Fitting a nanobody to a bacterial T9SS type A sorting domain

The site on this bacterial T9SS type A sorting domain-containing protein mixed greasy side chains with polar and positively charged ones, mostly on strands. A binder had to cover the former without burying the latter unpartnered.

Target sequence: MSVSNEIADLTDIPGEFSLDQNYPNPFNPSTNISYSLPSNSTVNISVYDINGRKVADLLAGESKTAGNHTLSFDASNLASGVYLYRIDANSVSQNRSFSQIKRMTLIK

Starting nanobody, numbered sequentially along the chain: EVQLVESGGGLVQAGGSLRLSCAASGSIGRVLVTGWYRQAPGKQRVVVASIDILGFTYYSNSVKGRFTISRDNAKNTVYLQMNSLKPEDTAVYYCWLQSLAGNNYWGQGTQVTVSS

A model of the two together, with the target as the first chain:
């Protein structure tokens, strides 16, 4: 967490990386995936079926600023079932990295 | 119920090697992700390495190239091979497992001490 403030703290910069559980879950056919970055990072987010086949790249090596982020995932072309979403984040300037995987349930 | 039992910790000279093991017992179902965290005195518990259901591995930057995570699914066991150990690797190492159903389990920790 940064300690330098000239005025009131106007934003809530997270102290740690995180990947949130998607919402809604179960979902049909769209859901939101939220994640937090404590520093500017290169981010990958991909979706897989339970058998390990990649079904989507939601972020592919994209630069994102420190803060809280949300993206929308539209699964209109996928069958109902359990899917896995995985983040890889690497801080450009601070030699920090993060990886996490979570599951989500599509019910059409 | 589910228990995680760590072994392989101890005292080792700098430059040496240790192999940690963590055996999971009980009915855990499919494993979503498992791995190792460590906590040095006065520091926060931080991830060291993990391996997920898809086979992807993750290593913190401080251990890349020196540590290797592996698993034996038949024995429900995850391993951490720690080579080229440094005094800064001194910590309590915790095994961690998250099941596909969403349950989180922690071992009780094993001390690793690297002397100079």
């Amino acid at each position: 967490m940064s300690v330098s403030n000239e005025i009131a703290d106007l934003t809530d910069i997270p102290g740690e990386f995180s990947l949130d559980q998607n919402y809604p879950n179960p979902f049909n056919p769209s859901t939101n995936i939220s994640y937090s970055l404590p520093s500017n990072s290169t981010v990958n987010i991909s979706v897989y079926d339970i058998n390990g086949r990649k079904v989507a790249d939601l972020l592919a090596g994209e630069s994102k600023t420190a803060g809280n982020h949300t993206l929308s995932f539209d699964a209109s072309n996928l069958a109902s079932g359990v899917y896995l979403y995985r983040i890889d984040a690497n801080s450009v300037s601070q030699n920090r990295s993060f990886s996490q995987i979570k599951r989500m349930t599509l019910i059409k | 119920e589910v228990q995680l039992v760590e072994s392989g910790g101890g005292l080792v000279q700098a430059g040496g090697s240790l192999r940690l093991s963590c055996a999971a017992s009980g009915s855990i179902g499919r494993v979503l992700v498992t791995g190792w965290y460590r906590q040095a005195p006065g520091k926060q518990r931080v991830v060291v390495a993990s391996i997920d259901i898809l086979g992807f591995t993750y290593y913190s930057n401080s251990v890349k190239g020196r540590f290797t995570i592996s698993r034996d699914n038949a024995k429900n066991t995850v391993y951490l091979q720690m080579n080229s150990l440094k005094p800064e690797d001194t910590a309590v190492y915790y095994c961690w497992l998250q099941s596909l159903a969403g349950n989180n389990y922690w071992g009780q920790g094993t001390q690793v001490t690297v002397s100079s």

All structures and binding outcomes here were computed, and none was measured. Each candidate added mutations to the incumbent, the best nanobody so far, and was compared with it.

Candidate 1. G29->A + F56->R was expected to reduce affinity. In CDR2, F56 had rested against the target's Y48 and R86. Arginine formed a salt bridge with target D88, but left Y48 and brought a positive charge close to R86, probably a poor trade. Position 29 in CDR1 made no stable contact either way.

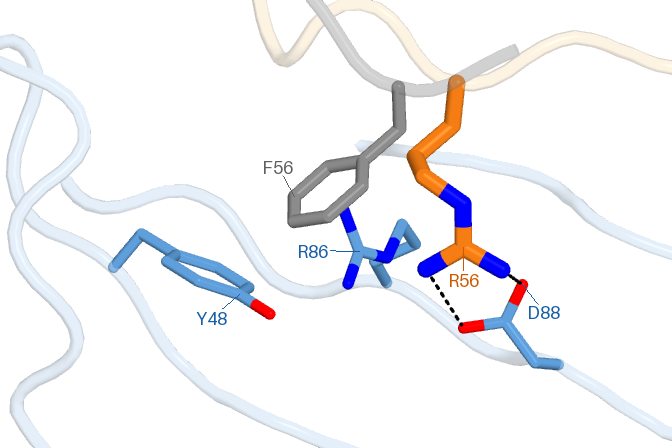
F56->R beside target Y48, R86 and D88, with the old side chain gray, the new one orange and target residues blue. Throughout, dashed lines are the polar contacts of just the one model drawn; the description keeps to bonds found in a majority of the models.

Candidate 2. I53->D + F56->I + Y58->S, all in CDR2, lowered predicted affinity too. The nanobody docked differently, with D53 pairing with target R103. I56 held no lasting contact, and S58 touched target P26, whereas Y58 had covered S97, F98 and S99. The new salt bridge apparently could not compensate for two lost rings.

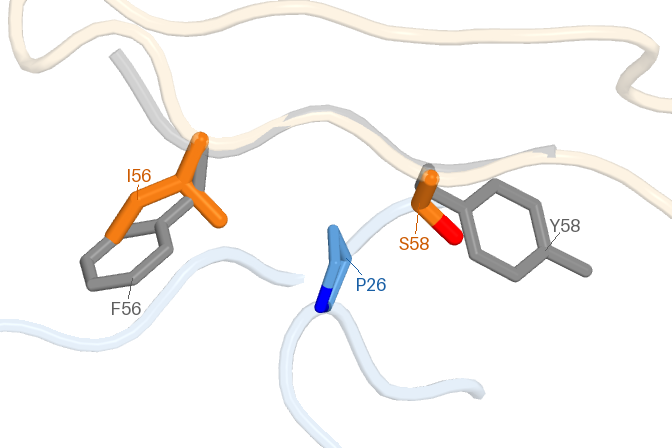
Y58->S and F56->I with target P26, the old binder overlaid on the new pose.

Candidate 3. Y58->F + G102->D was expected to enhance affinity greatly and became the incumbent. Phenylalanine gave up tyrosine's hydrogen bonds to target S97 but still lay across S97, F98 and S99, suggesting that the ring mattered more than its hydroxyl. In CDR3, D102 grazed target R103, where glycine had made no stable contact. Either mutation could have supplied the gain.

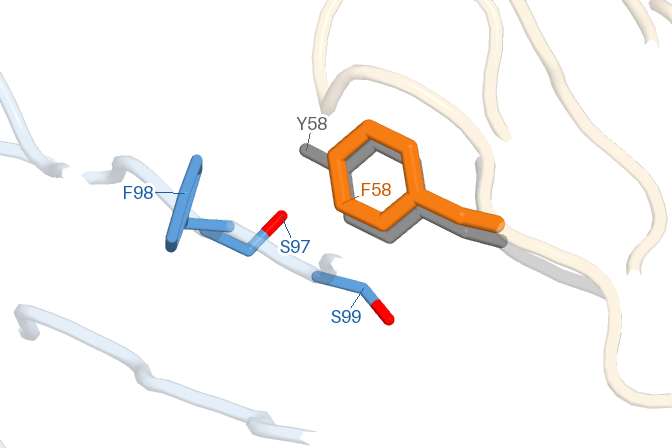
Y58->F against target S97, F98 and S99.

Candidate 4. With R30->W + L32->S + D52->A, predicted affinity fell sharply, and no reliable binding mode emerged. In CDR1, R30 had hydrogen-bonded to the backbone of target I50, and L32 had touched I101. D52 in CDR2 had formed a salt bridge with target R86, which alanine could not reproduce.

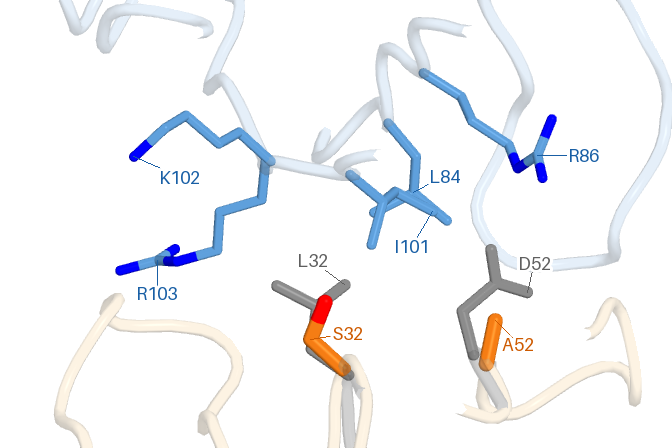
L32->S and D52->A overlaid on the earlier pose, near target R86 and I101.

Candidate 5. I28->K + A101->G was also expected to reduce affinity greatly, leaving the pose uncertain. I28 in CDR1 had no regular partner, and A101 in CDR3 only brushed target R103, so contacts did not explain the loss. Glycine may have loosened the loop.

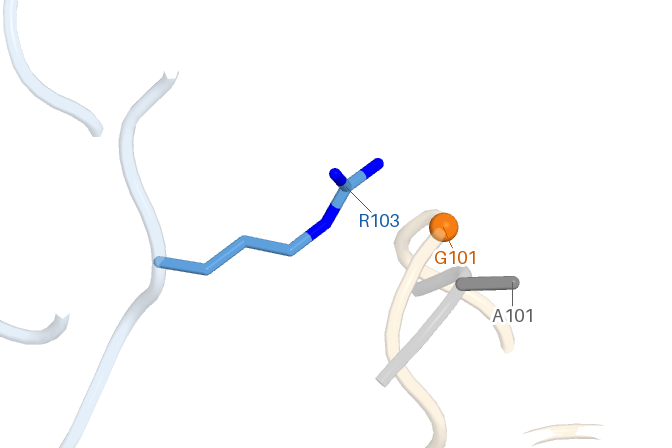
A101->G overlaid on the earlier pose, near target R103.

Candidate 6. V33->D + T57->K left expected affinity about unchanged, and the incumbent stayed. Aspartate in CDR1 touched target I101 as valine had, while position 57 in CDR2 still only skimmed R86. Both positions seemed to tolerate charge, unless their effects cancelled.

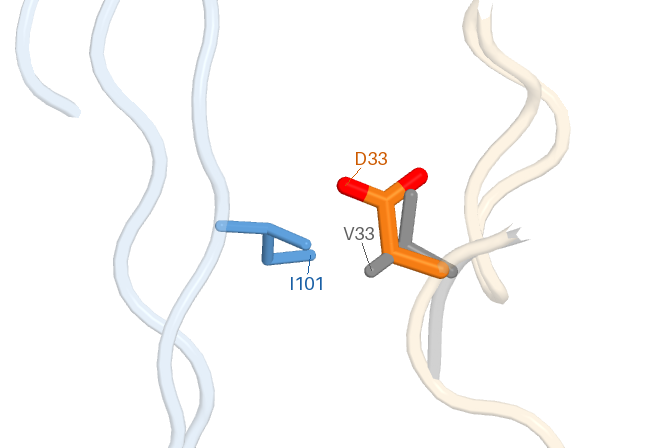
V33->D next to target I101.

Candidate 7. L32->M + L100->F + N104->D enhanced predicted affinity and was carried forward. Leucine 32 had touched only target I101, whereas the longer, flexible methionine also reached L84, K102 and R103. In CDR3, F100 kept the backbone hydrogen bond and packing with target R103 and added contact with I50. Binder D104 made no stable contact, but D102 now formed a salt bridge with R103. Fuller hydrophobic coverage plausibly helped, although no mutation was tested alone.

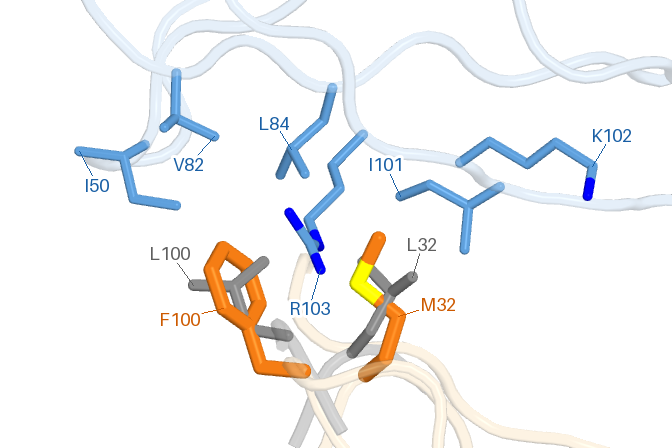
L32->M and L100->F among target I50, L84, I101, K102 and R103.

Candidate 8. A large drop in affinity was expected for R30->F + F56->V + A101->G, which could not be placed reliably. Phenylalanine lacked arginine's means of hydrogen-bonding to target I50, and valine offered much less surface to Y48 and R86. The glycine from candidate 5 was a further suspect.

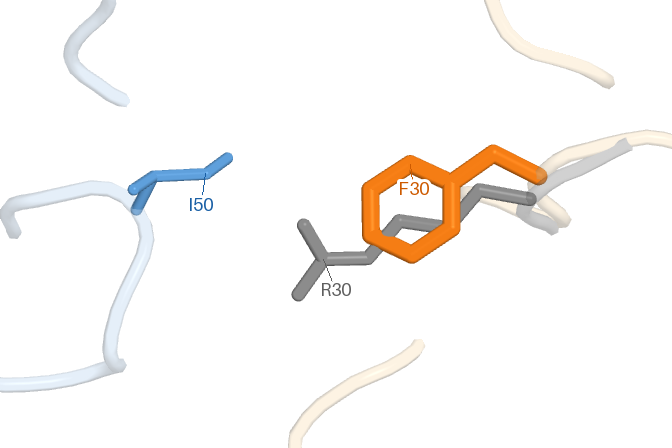
R30->F overlaid on the earlier pose, beside target I50.

Candidate 9. L54->T + F58->L + F100->W was expected to weaken binding severely and gave no trustworthy pose. L54 in CDR2 had nestled among target Y48, L84 and I101, a greasy patch probably ill suited to small, polar threonine. Leucine removed the ring at 58, and tryptophan may have crowded target I50 and R103.

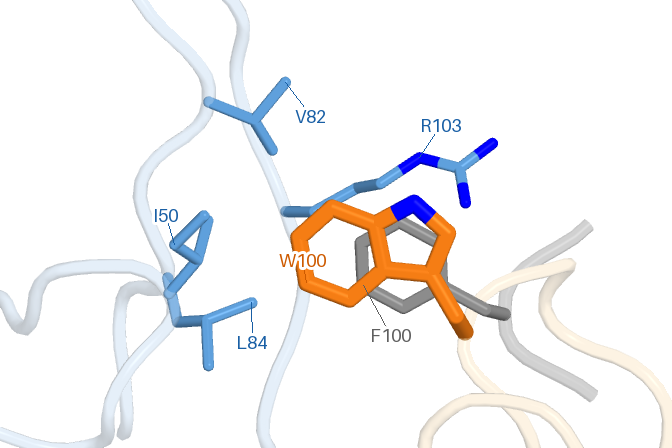
F100->W near target I50, V82, L84 and R103.

Candidate 10. F58->L + F100->L reduced predicted affinity steeply, with no dependable pose. Leucine at 100 had bonded to target R103 in earlier incumbents, so suspicion fell more on position 58. A branched side chain perhaps covered target S97, F98 and S99 less well than a flat ring.

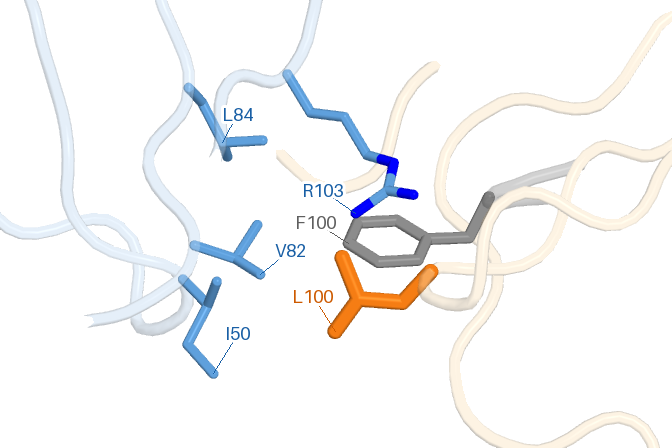
F100->L near target I50, V82, L84 and R103.

Candidate 11. For F56->I + F58->S + F100->G, expected affinity was far lower and the binding mode unresolved. The deleted rings had covered target Y48 and R86, the S97 to S99 stretch, and I50 and R103, respectively. Their smaller replacements presumably left too little packing.

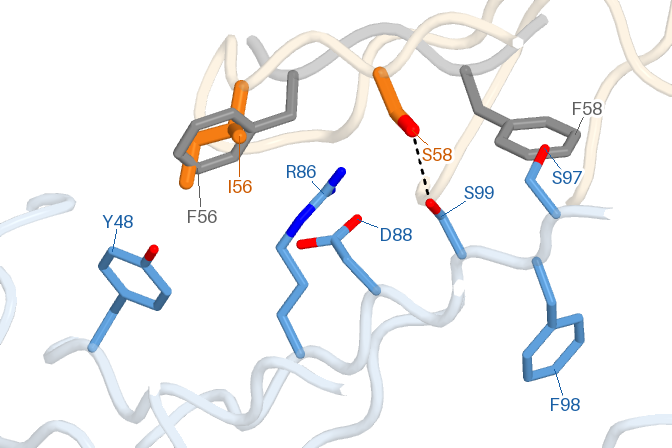
F58->S and F56->I near target Y48, R86, S97, F98 and S99.

Candidate 12. L54->G + Y59->L + D102->Y was expected to reduce affinity greatly, and no convincing complex formed. Glycine removed the side chain that had met target Y48, L84 and I101, while tyrosine could not keep the salt bridge to R103. Y59 in CDR2 had only grazed target S97, making it a less obvious cause.

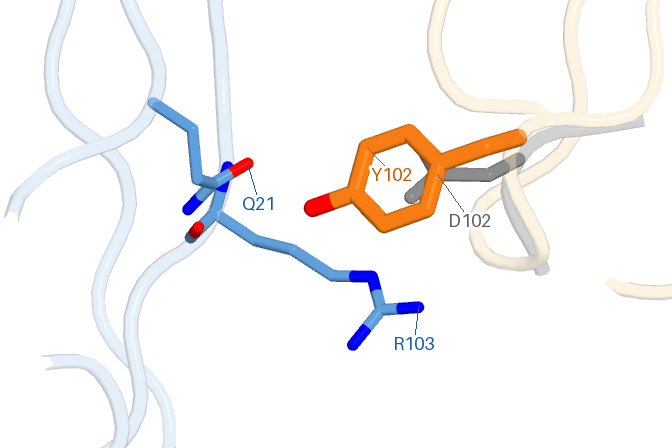
D102->Y overlaid on the earlier pose, near target Q21 and R103.

Candidate 13. R30->I + M32->D + L54->F brought a steep fall in predicted affinity and an uncertain pose. Isoleucine could not supply arginine's hydrogen bond to target I50. Aspartate put a charge where methionine had covered target L84 and I101, and phenylalanine may have been too bulky for leucine's place on the same patch.

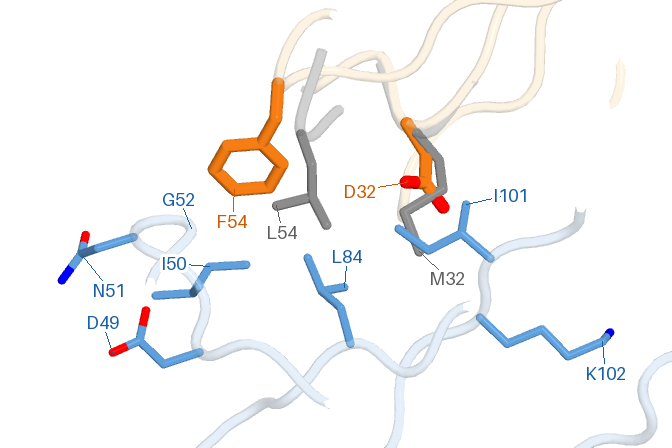
L54->F and M32->D overlaid on the earlier pose, near target I50, L84 and I101.

Candidate 14. T57->K + S99->D + D102->Q was expected to enhance affinity and replaced the incumbent. Glutamine traded the salt bridge with target R103 for hydrogen bonds to that residue's backbone and to target Q21. An amide can both donate and accept such bonds, which may have suited this spot. Binder K57 and CDR3's D99 had no stable partners, though indirect contributions remained possible.

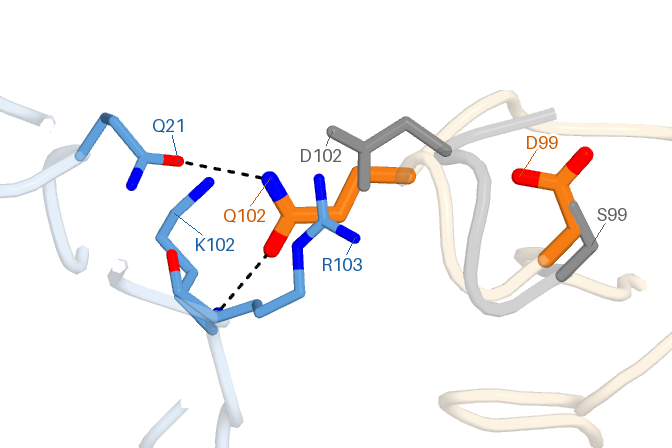
D102->Q and S99->D near target Q21, K102 and R103.

Candidate 15. Predicted affinity dropped greatly with F56->S + F58->L, and the pose became unreliable. As in candidates 2 and 11, both CDR2 rings were removed, probably undoing the packing on target Y48, R86 and S97 to S99.

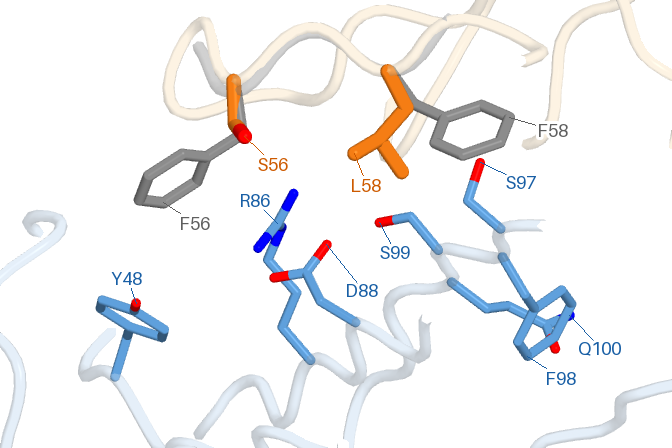
F58->L and F56->S overlaid on the earlier pose, near target Y48, R86 and F98.

Candidate 16. M32->F + F56->W was expected to reduce affinity. F32 kept methionine's contacts with target L84, I101 and K102 and added R103, while W56 still met Y48 and R86. Lost contacts could not explain the decline, but the bulkier rings may have fitted less comfortably.

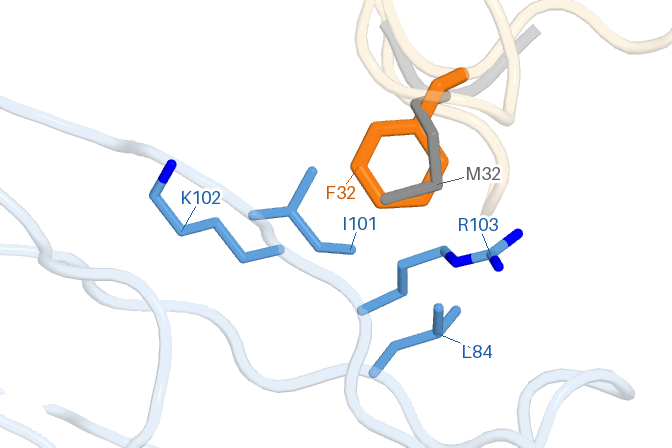
M32->F against target L84, I101, K102 and R103.

Candidate 14 was the best overall, with a confidently modelled interface and far higher expected affinity than the start. It carried L32->M + T57->K + Y58->F + S99->D + L100->F + G102->Q + N104->D.

Final nanobody: EVQLVESGGGLVQAGGSLRLSCAASGSIGRVMVTGWYRQAPGKQRVVVASIDILGFKFYSNSVKGRFTISRDNAKNTVYLQMNSLKPEDTAVYYCWLQDFAQNDYWGQGTQVTVSS

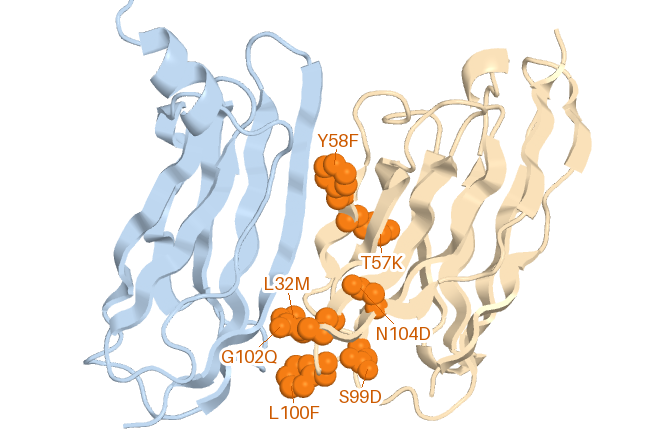
The final complex, with the target pale blue, the nanobody pale orange and side chains that differ from the start as orange spheres.

The predictions favored a closely fitted hydrophobic core: binder M32 and L54 over target L84 and I101, F56 against Y48 and R86, F58 across S97 to S99, and F100 against V82 and R103. Around it, they favored polar partners, with binder D52 paired to target R86, framework N61 hydrogen-bonded to N95 and S97, and Q102 to Q21 and the R103 backbone.

They disfavored candidates that removed the rings at binder positions 56 and 58, shrank or enlarged L54, replaced R30 or put glycine at 101. Because mutations always came in groups, these single-position lessons remained inferences. Neither extra bulk nor a new salt bridge was enough to ensure higher predicted affinity.